# Interface mutations in a minibinder against a TOBE domain-containing protein

The target is a TOBE domain-containing protein from *Nocardioides* sp., possibly represented here by a single domain. Its site comprises a β-strand near the N-terminus, the adjoining loops and a neighbouring helical surface.

Target sequence: GDRVAVMSAGELQQVATPLELYRRPANLFVAGFIGSPQMNLIEAKPVGGQATIGDYQVPADATALGRASGTVTVGVRPEAWRLAGPAEGGLPVRVTVVEELGSDSYVYGTCDVEGTPSTIIVRVSAKDQVGKGETIHVTTDASEVHVFDTTSGLRLSE

Starting 65-residue minibinder: MTEEELLERAAEIAKELLPPNDKIYFLPADENNFIAQISRDSDGKLRIRRAKYDEDEDGKLTVTD

The binder's first strand pairs with target Arg3 to Met7, while its first helix lies against target Met7, Gly10 and Leu12. All structures, and all effects of mutation on binding, are computed rather than measured. Each mutant is compared with its parent, the best design up to that point.

## 1. Ile24 to Met and Pro28 to Leu

In the binder's first strand, Ile24 rests on target Arg3 and Ala5, and Pro28 grazes target Met7. Mutating both is predicted to improve binding, and this mutant becomes the parent. Leu28 packs against target Met7 and binder Leu27 gains target Val6, although Met24 loses target Ala5. Leucine plausibly suits a strand better than proline and covers more nonpolar surface, but neither mutation is tested alone.

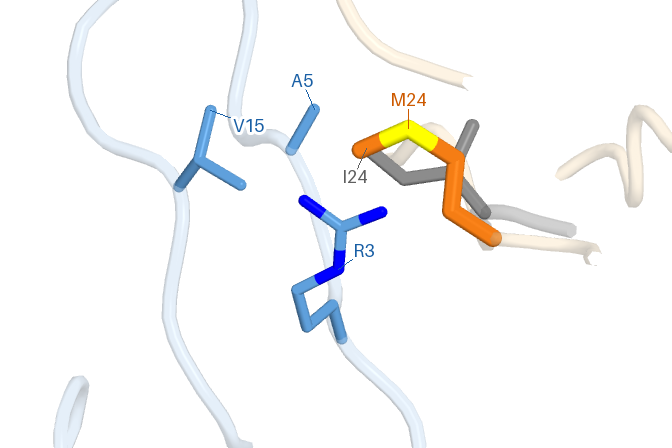
Ile24 to Met, with the old side chain gray, the new one orange, and target Arg3, Ala5 and Val15 blue. These views use one predicted model apiece and draw its polar contacts as dashes; the text counts only contacts that most of the models share.

## 2. Met1 to Trp and Leu28 to Trp

The binder's N-terminal Met1 touches target Ala9 and Gly10, while Leu28 covers target Met7. The two tryptophans are predicted to be neutral, so the parent stays. Both retain those contacts, and Trp28 hydrogen-bonds to the target Ala9 backbone. Binder Leu27 loses target Val6, however, perhaps offsetting the gains.

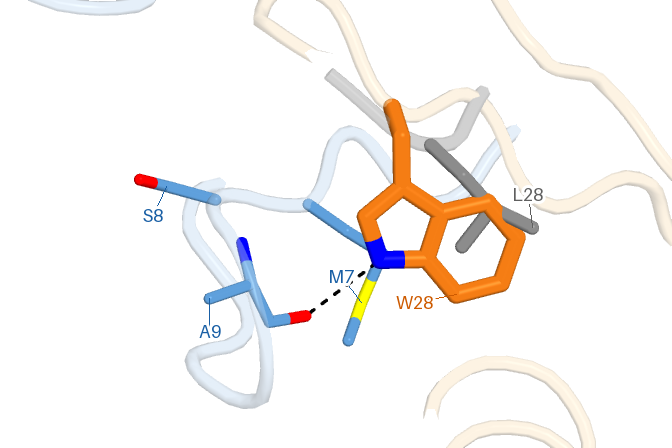
Leu28 to Trp beside target Met7, Ser8 and Ala9.

## 3. Tyr25 to Leu and Phe26 to Tyr

Within the paired strand, binder Tyr25 contacts target Asp2 and Val4, and binder Phe26 contacts target Ala5 and Met7. The modelled interaction gets much weaker. Leu25 loses target Asp2 and a backbone hydrogen bond to target Arg3, while Tyr26 loses target Met7. Both strand pairing and side-chain packing appear to suffer.

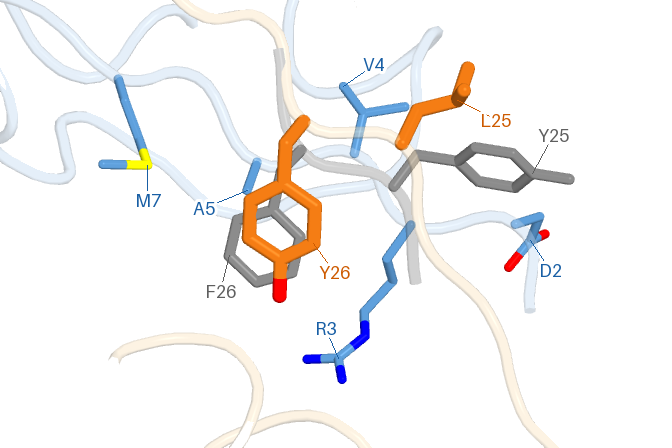
Tyr25 to Leu and Phe26 to Tyr along target Asp2 to Ala5 and Met7.

## 4. Tyr25 to Trp and Leu27 to Met

Binder Tyr25 and Leu27 together form backbone hydrogen bonds with target Arg3, Ala5 and Met7, and Leu27 also meets target Val6 and Phe33. These mutations are predicted to be strongly deleterious. No reliable binding arrangement emerges, so contacts cannot explain the loss.

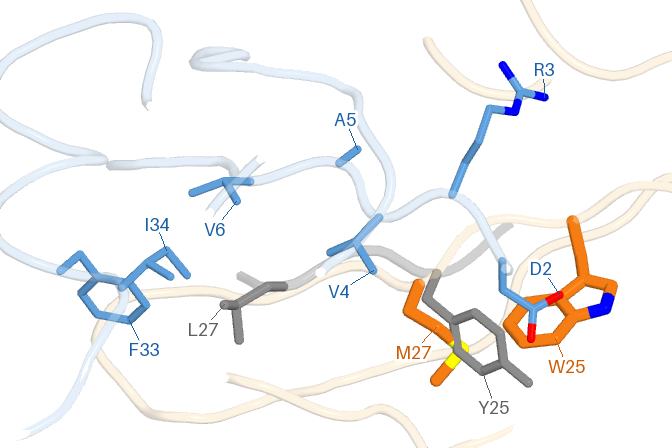
Tyr25 to Trp and Leu27 to Met, superimposed on the parent's pose near target Asp2 to Val6, Phe33 and Ile34.

## 5. Lys23 to His and Ala29 to Arg

Lys23, in the binder's first strand, forms a salt bridge with target Asp2. Ala29, just beyond that strand, nestles against target Phe29 and Phe33 and bonds to the target backbone at Met7 and Ala9. The pair of mutations is predicted to impair binding severely. His23 hydrogen-bonds to target Asp2 instead, while Arg29 keeps only target Phe33. A long, charged side chain probably fits this aromatic patch poorly.

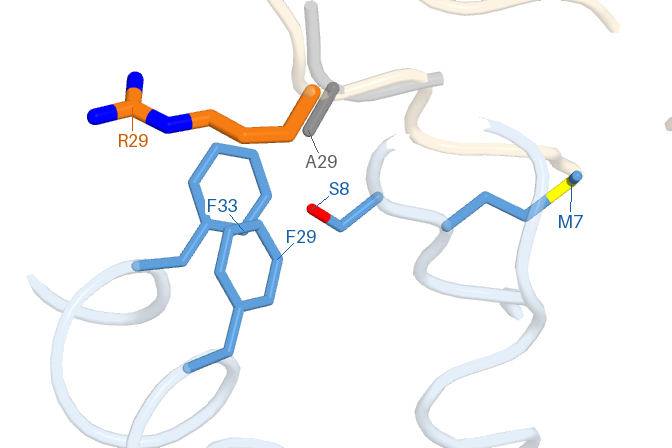
Ala29 to Arg near target Met7, Ser8, Phe29 and Phe33.

## 6. Tyr25 to Phe and Ala29 to Pro

Binder Tyr25 lies on target Asp2 and Val4, and binder Ala29 on the two target phenylalanines. Here the modelled interaction weakens. Phe25 preserves strand pairing but loses target Val4, and Pro29 merely brushes target Met7. Proline lacks an amide hydrogen and constrains the backbone, which may explain why this position's hydrogen bonds disappear.

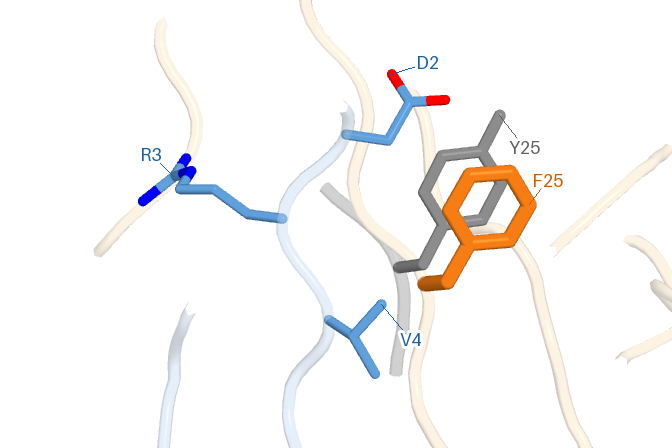
Tyr25 to Phe beside target Asp2, Arg3 and Val4.

## 7. Arg9 to Met and Leu18 to Phe

From the binder's first helix, Arg9 hydrogen-bonds to the target Gly10 backbone and pairs with target Glu11. Binder loop residue Leu18 hardly reaches target Arg3. Predicted binding falls sharply, and the binder cannot be placed with confidence. Methionine cannot reproduce arginine's polar interactions, though Phe18 may also contribute.

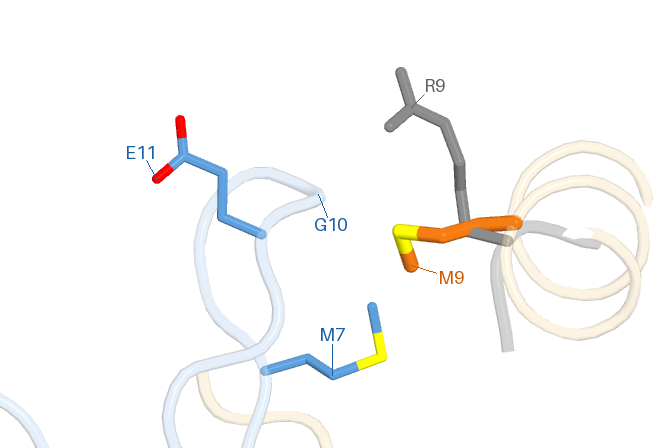
Arg9 to Met near target Met7, Gly10 and Glu11.

## 8. Leu17 to Lys and Phe26 to Tyr

Binder Leu17, in the first helix, skims target Arg3 and Val15, while binder Phe26 covers target Ala5 and Met7. The mutant's modelled interaction is far weaker. Lys17 reaches target Leu12, but Tyr26 again loses target Met7. The recurrence suggests that a hydroxyl is unwelcome on this nonpolar surface, although Tyr26 is never tested alone.

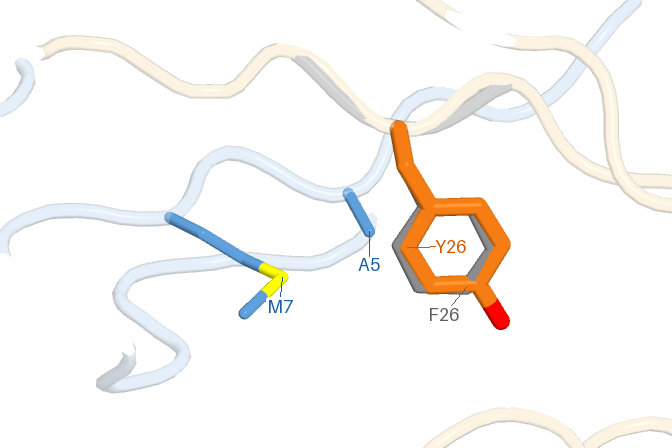
Phe26 to Tyr beside target Ala5 and Met7.

## 9. Arg9 to Met and Asp58 to Tyr

Binder Arg9 forms a salt bridge with target Glu11, as binder loop residue Asp58 does with target Arg123. Replacing both is predicted to be highly deleterious. Met9 still touches target Gly10 and Tyr58 leans on target Arg123, but both bridges and the hydrogen bond to target Gly10 vanish. Two poor results with Met9 suggest that arginine's polar contacts matter.

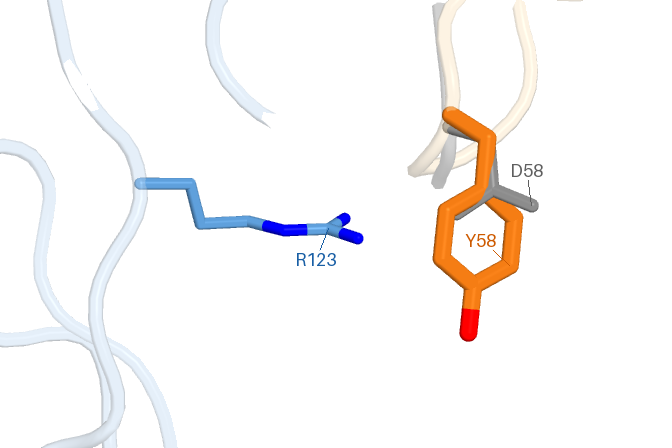
Asp58 to Tyr beside target Arg123.

## 10. Met1 to Tyr and Ala10 to Val

Binder Met1 sits against target Ala9 and Gly10, and Ala10, in the binder's first helix, lightly touches target Met7. The modelled interaction becomes much weaker. Tyr1 loses target Gly10, while Val10 gains nothing. These small changes do not explain the outcome, though β-branched valine may strain the helix.

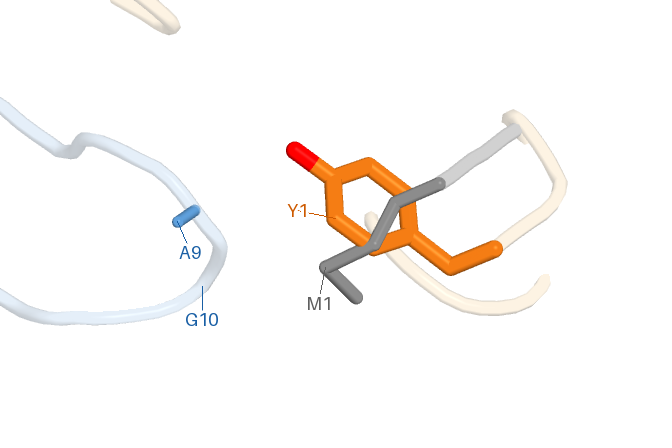
Met1 to Tyr near target Ala9 and Gly10.

## 11. Ala10 to Arg and Asp22 to Asn

Binder Ala10 and first-strand Asp22 make only marginal contact with target Met7 and Arg3, respectively. Their mutation is predicted to impair binding greatly, leaving no dependable model of the complex. Together with the valine result, this hints that binder position 10 has little spare room.

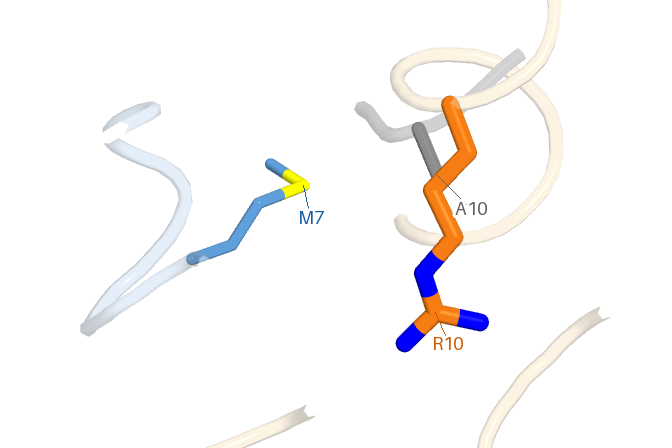
Ala10 to Arg beside target Met7.

## 12. Asp22 to Leu and Glu55 to Gln

Binder Asp22 grazes target Arg3, and Glu55, in the binder's fourth strand, hydrogen-bonds to target Ser36. A large loss of binding is predicted. Leu22 has no persistent contact, whereas Gln55 touches target Gly35 and bonds to the target Ser36 backbone. The contacts offer no clear cause.

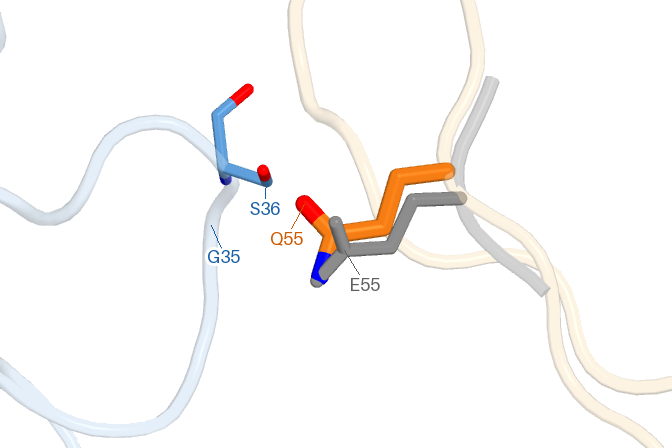
Glu55 to Gln near target Gly35 and Ser36.

## 13. Glu57 to Gln and Asp58 to Gln

In the loop before the binder's fifth strand, Glu57 brushes target Tyr106 and Arg123, while Asp58 bonds to target Tyr22 and Arg123. Neutralizing both is predicted to be deleterious. The glutamines make only faint contact, so the loop probably loses its hold without gaining a substitute.

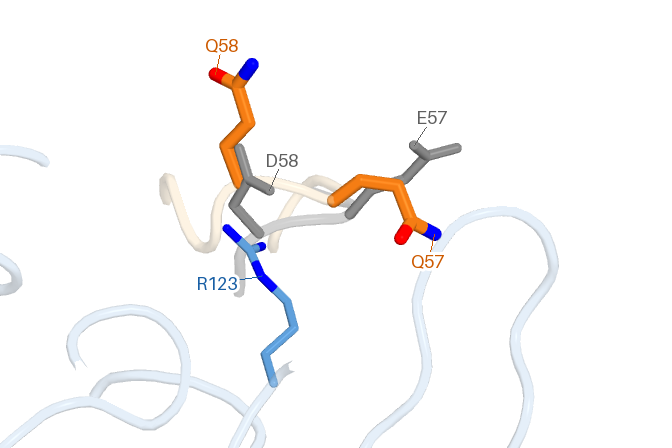
Glu57 to Gln and Asp58 to Gln beside target Arg123.

## 14. Phe26 to Val and Leu27 to Ile

Binder Phe26 packs against target Ala5 and Met7, and binder Leu27 against target Val6 and Phe33. With both replaced, the modelled interaction weakens drastically and its geometry becomes uncertain. Although β-branched residues favor strands, these may lack the reach or shape this surface requires.

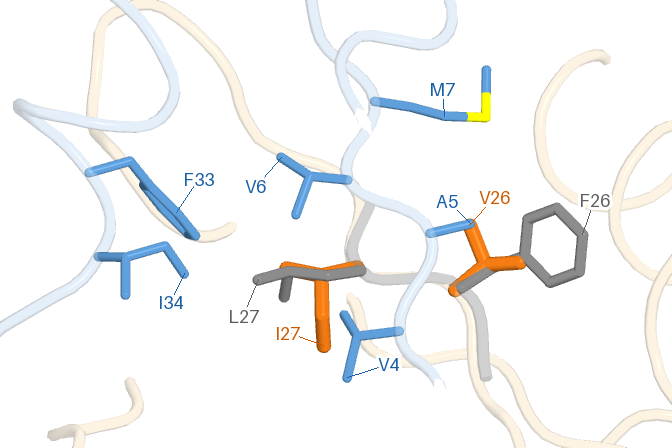
Phe26 to Val and Leu27 to Ile near target Val4 to Met7, Phe33 and Ile34.

## 15. Tyr25 to Trp and Asn33 to Met

Binder Tyr25 contacts target Asp2 and Val4, and binder loop residue Asn33 contacts target Phe33. This combination is predicted to impair binding strongly. Met33 retains its contact and Trp25 stays paired, but both Trp25 and binder Lys23 lose target Asp2. Leucine has the same effect, suggesting that a tyrosine-sized ring best fits this end of the strand.

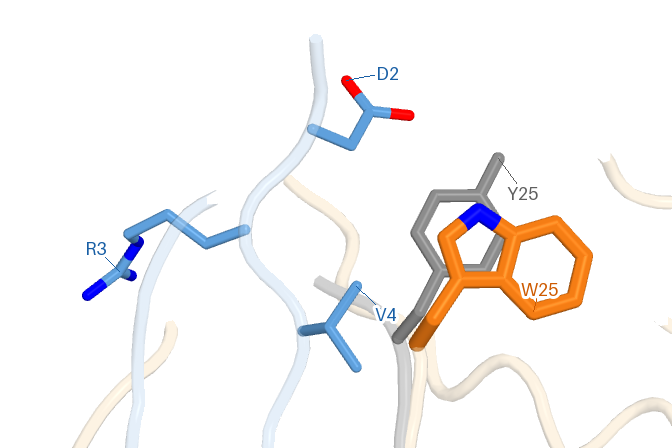
Tyr25 to Trp beside target Asp2, Arg3 and Val4.

## 16. Met24 to Ile and Lys60 to Ile

Binder Met24 touches target Arg3, while Lys60, in the binder's fifth strand, rests on target Tyr22 near the like-charged target Arg23. The modelled interaction gets stronger, and both mutations are kept. Ile24 recovers target Ala5, and Ile60 spans target Pro18, Leu19 and Tyr22. Binder Asp58 trades its salt bridge for packing on target Tyr22 and a backbone hydrogen bond with target Ser36. Added nonpolar contact and relief of charge repulsion are plausible causes, though the mutations' contributions cannot be separated.

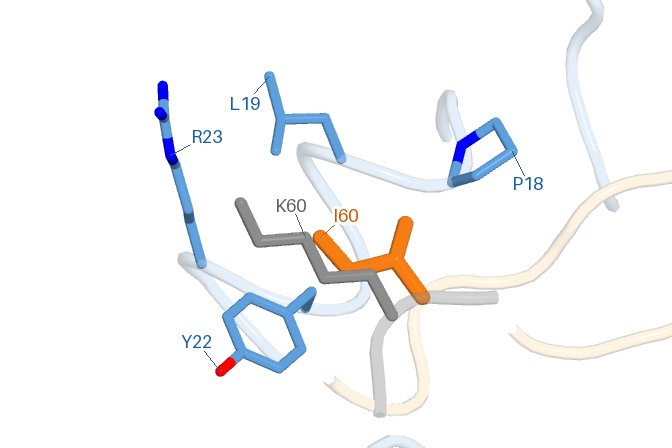
Lys60 to Ile near target Pro18, Leu19, Tyr22 and Arg23.

## The final design and the target's preferences

Mutant 16 is the best design, with far stronger predicted binding than the start. Because position 24 reverts, its only net mutations are Pro28 to Leu and Lys60 to Ile.

Final sequence: MTEEELLERAAEIAKELLPPNDKIYFLLADENNFIAQISRDSDGKLRIRRAKYDEDEDGILTVTD

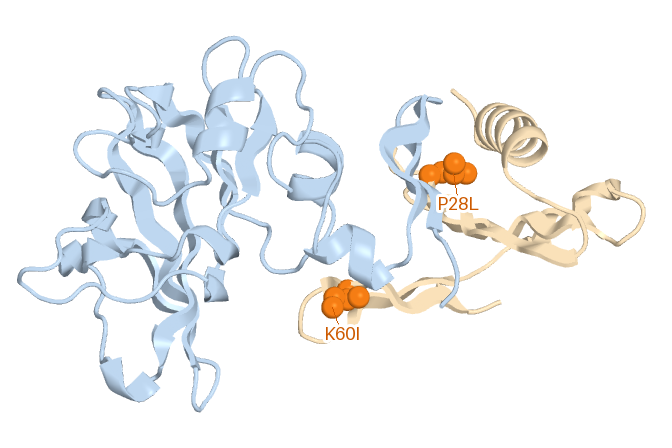
The final complex, with the target pale blue, the binder pale orange, and the changed side chains Leu28 and Ile60 as orange spheres.

The predictions favor a binder strand that pairs with target Arg3, Ala5 and Met7 and carries well-fitted, largely nonpolar side chains: Ile24, aromatic Tyr25 and Phe26, then Leu27 and Leu28. A small Ala29 continues the pairing against target Phe29 and Phe33. In the binder's helix, they favor Arg9 for polar contact with the target loop, a small residue at position 10, and nonpolar Ile13, which is never varied. Against the target helix bearing Pro18 and Tyr22, they favor hydrophobic Ile60 on the binder, with Asp58 retained nearby.

Since every mutant carries two mutations, individual preferences remain inferences. With that caveat, the predictions argue against resizing the ring at binder position 25, adding a hydroxyl at 26, β-branching at 26 and 27, placing arginine or proline at 29, enlarging Ala10, or removing the charges at 9 and 58.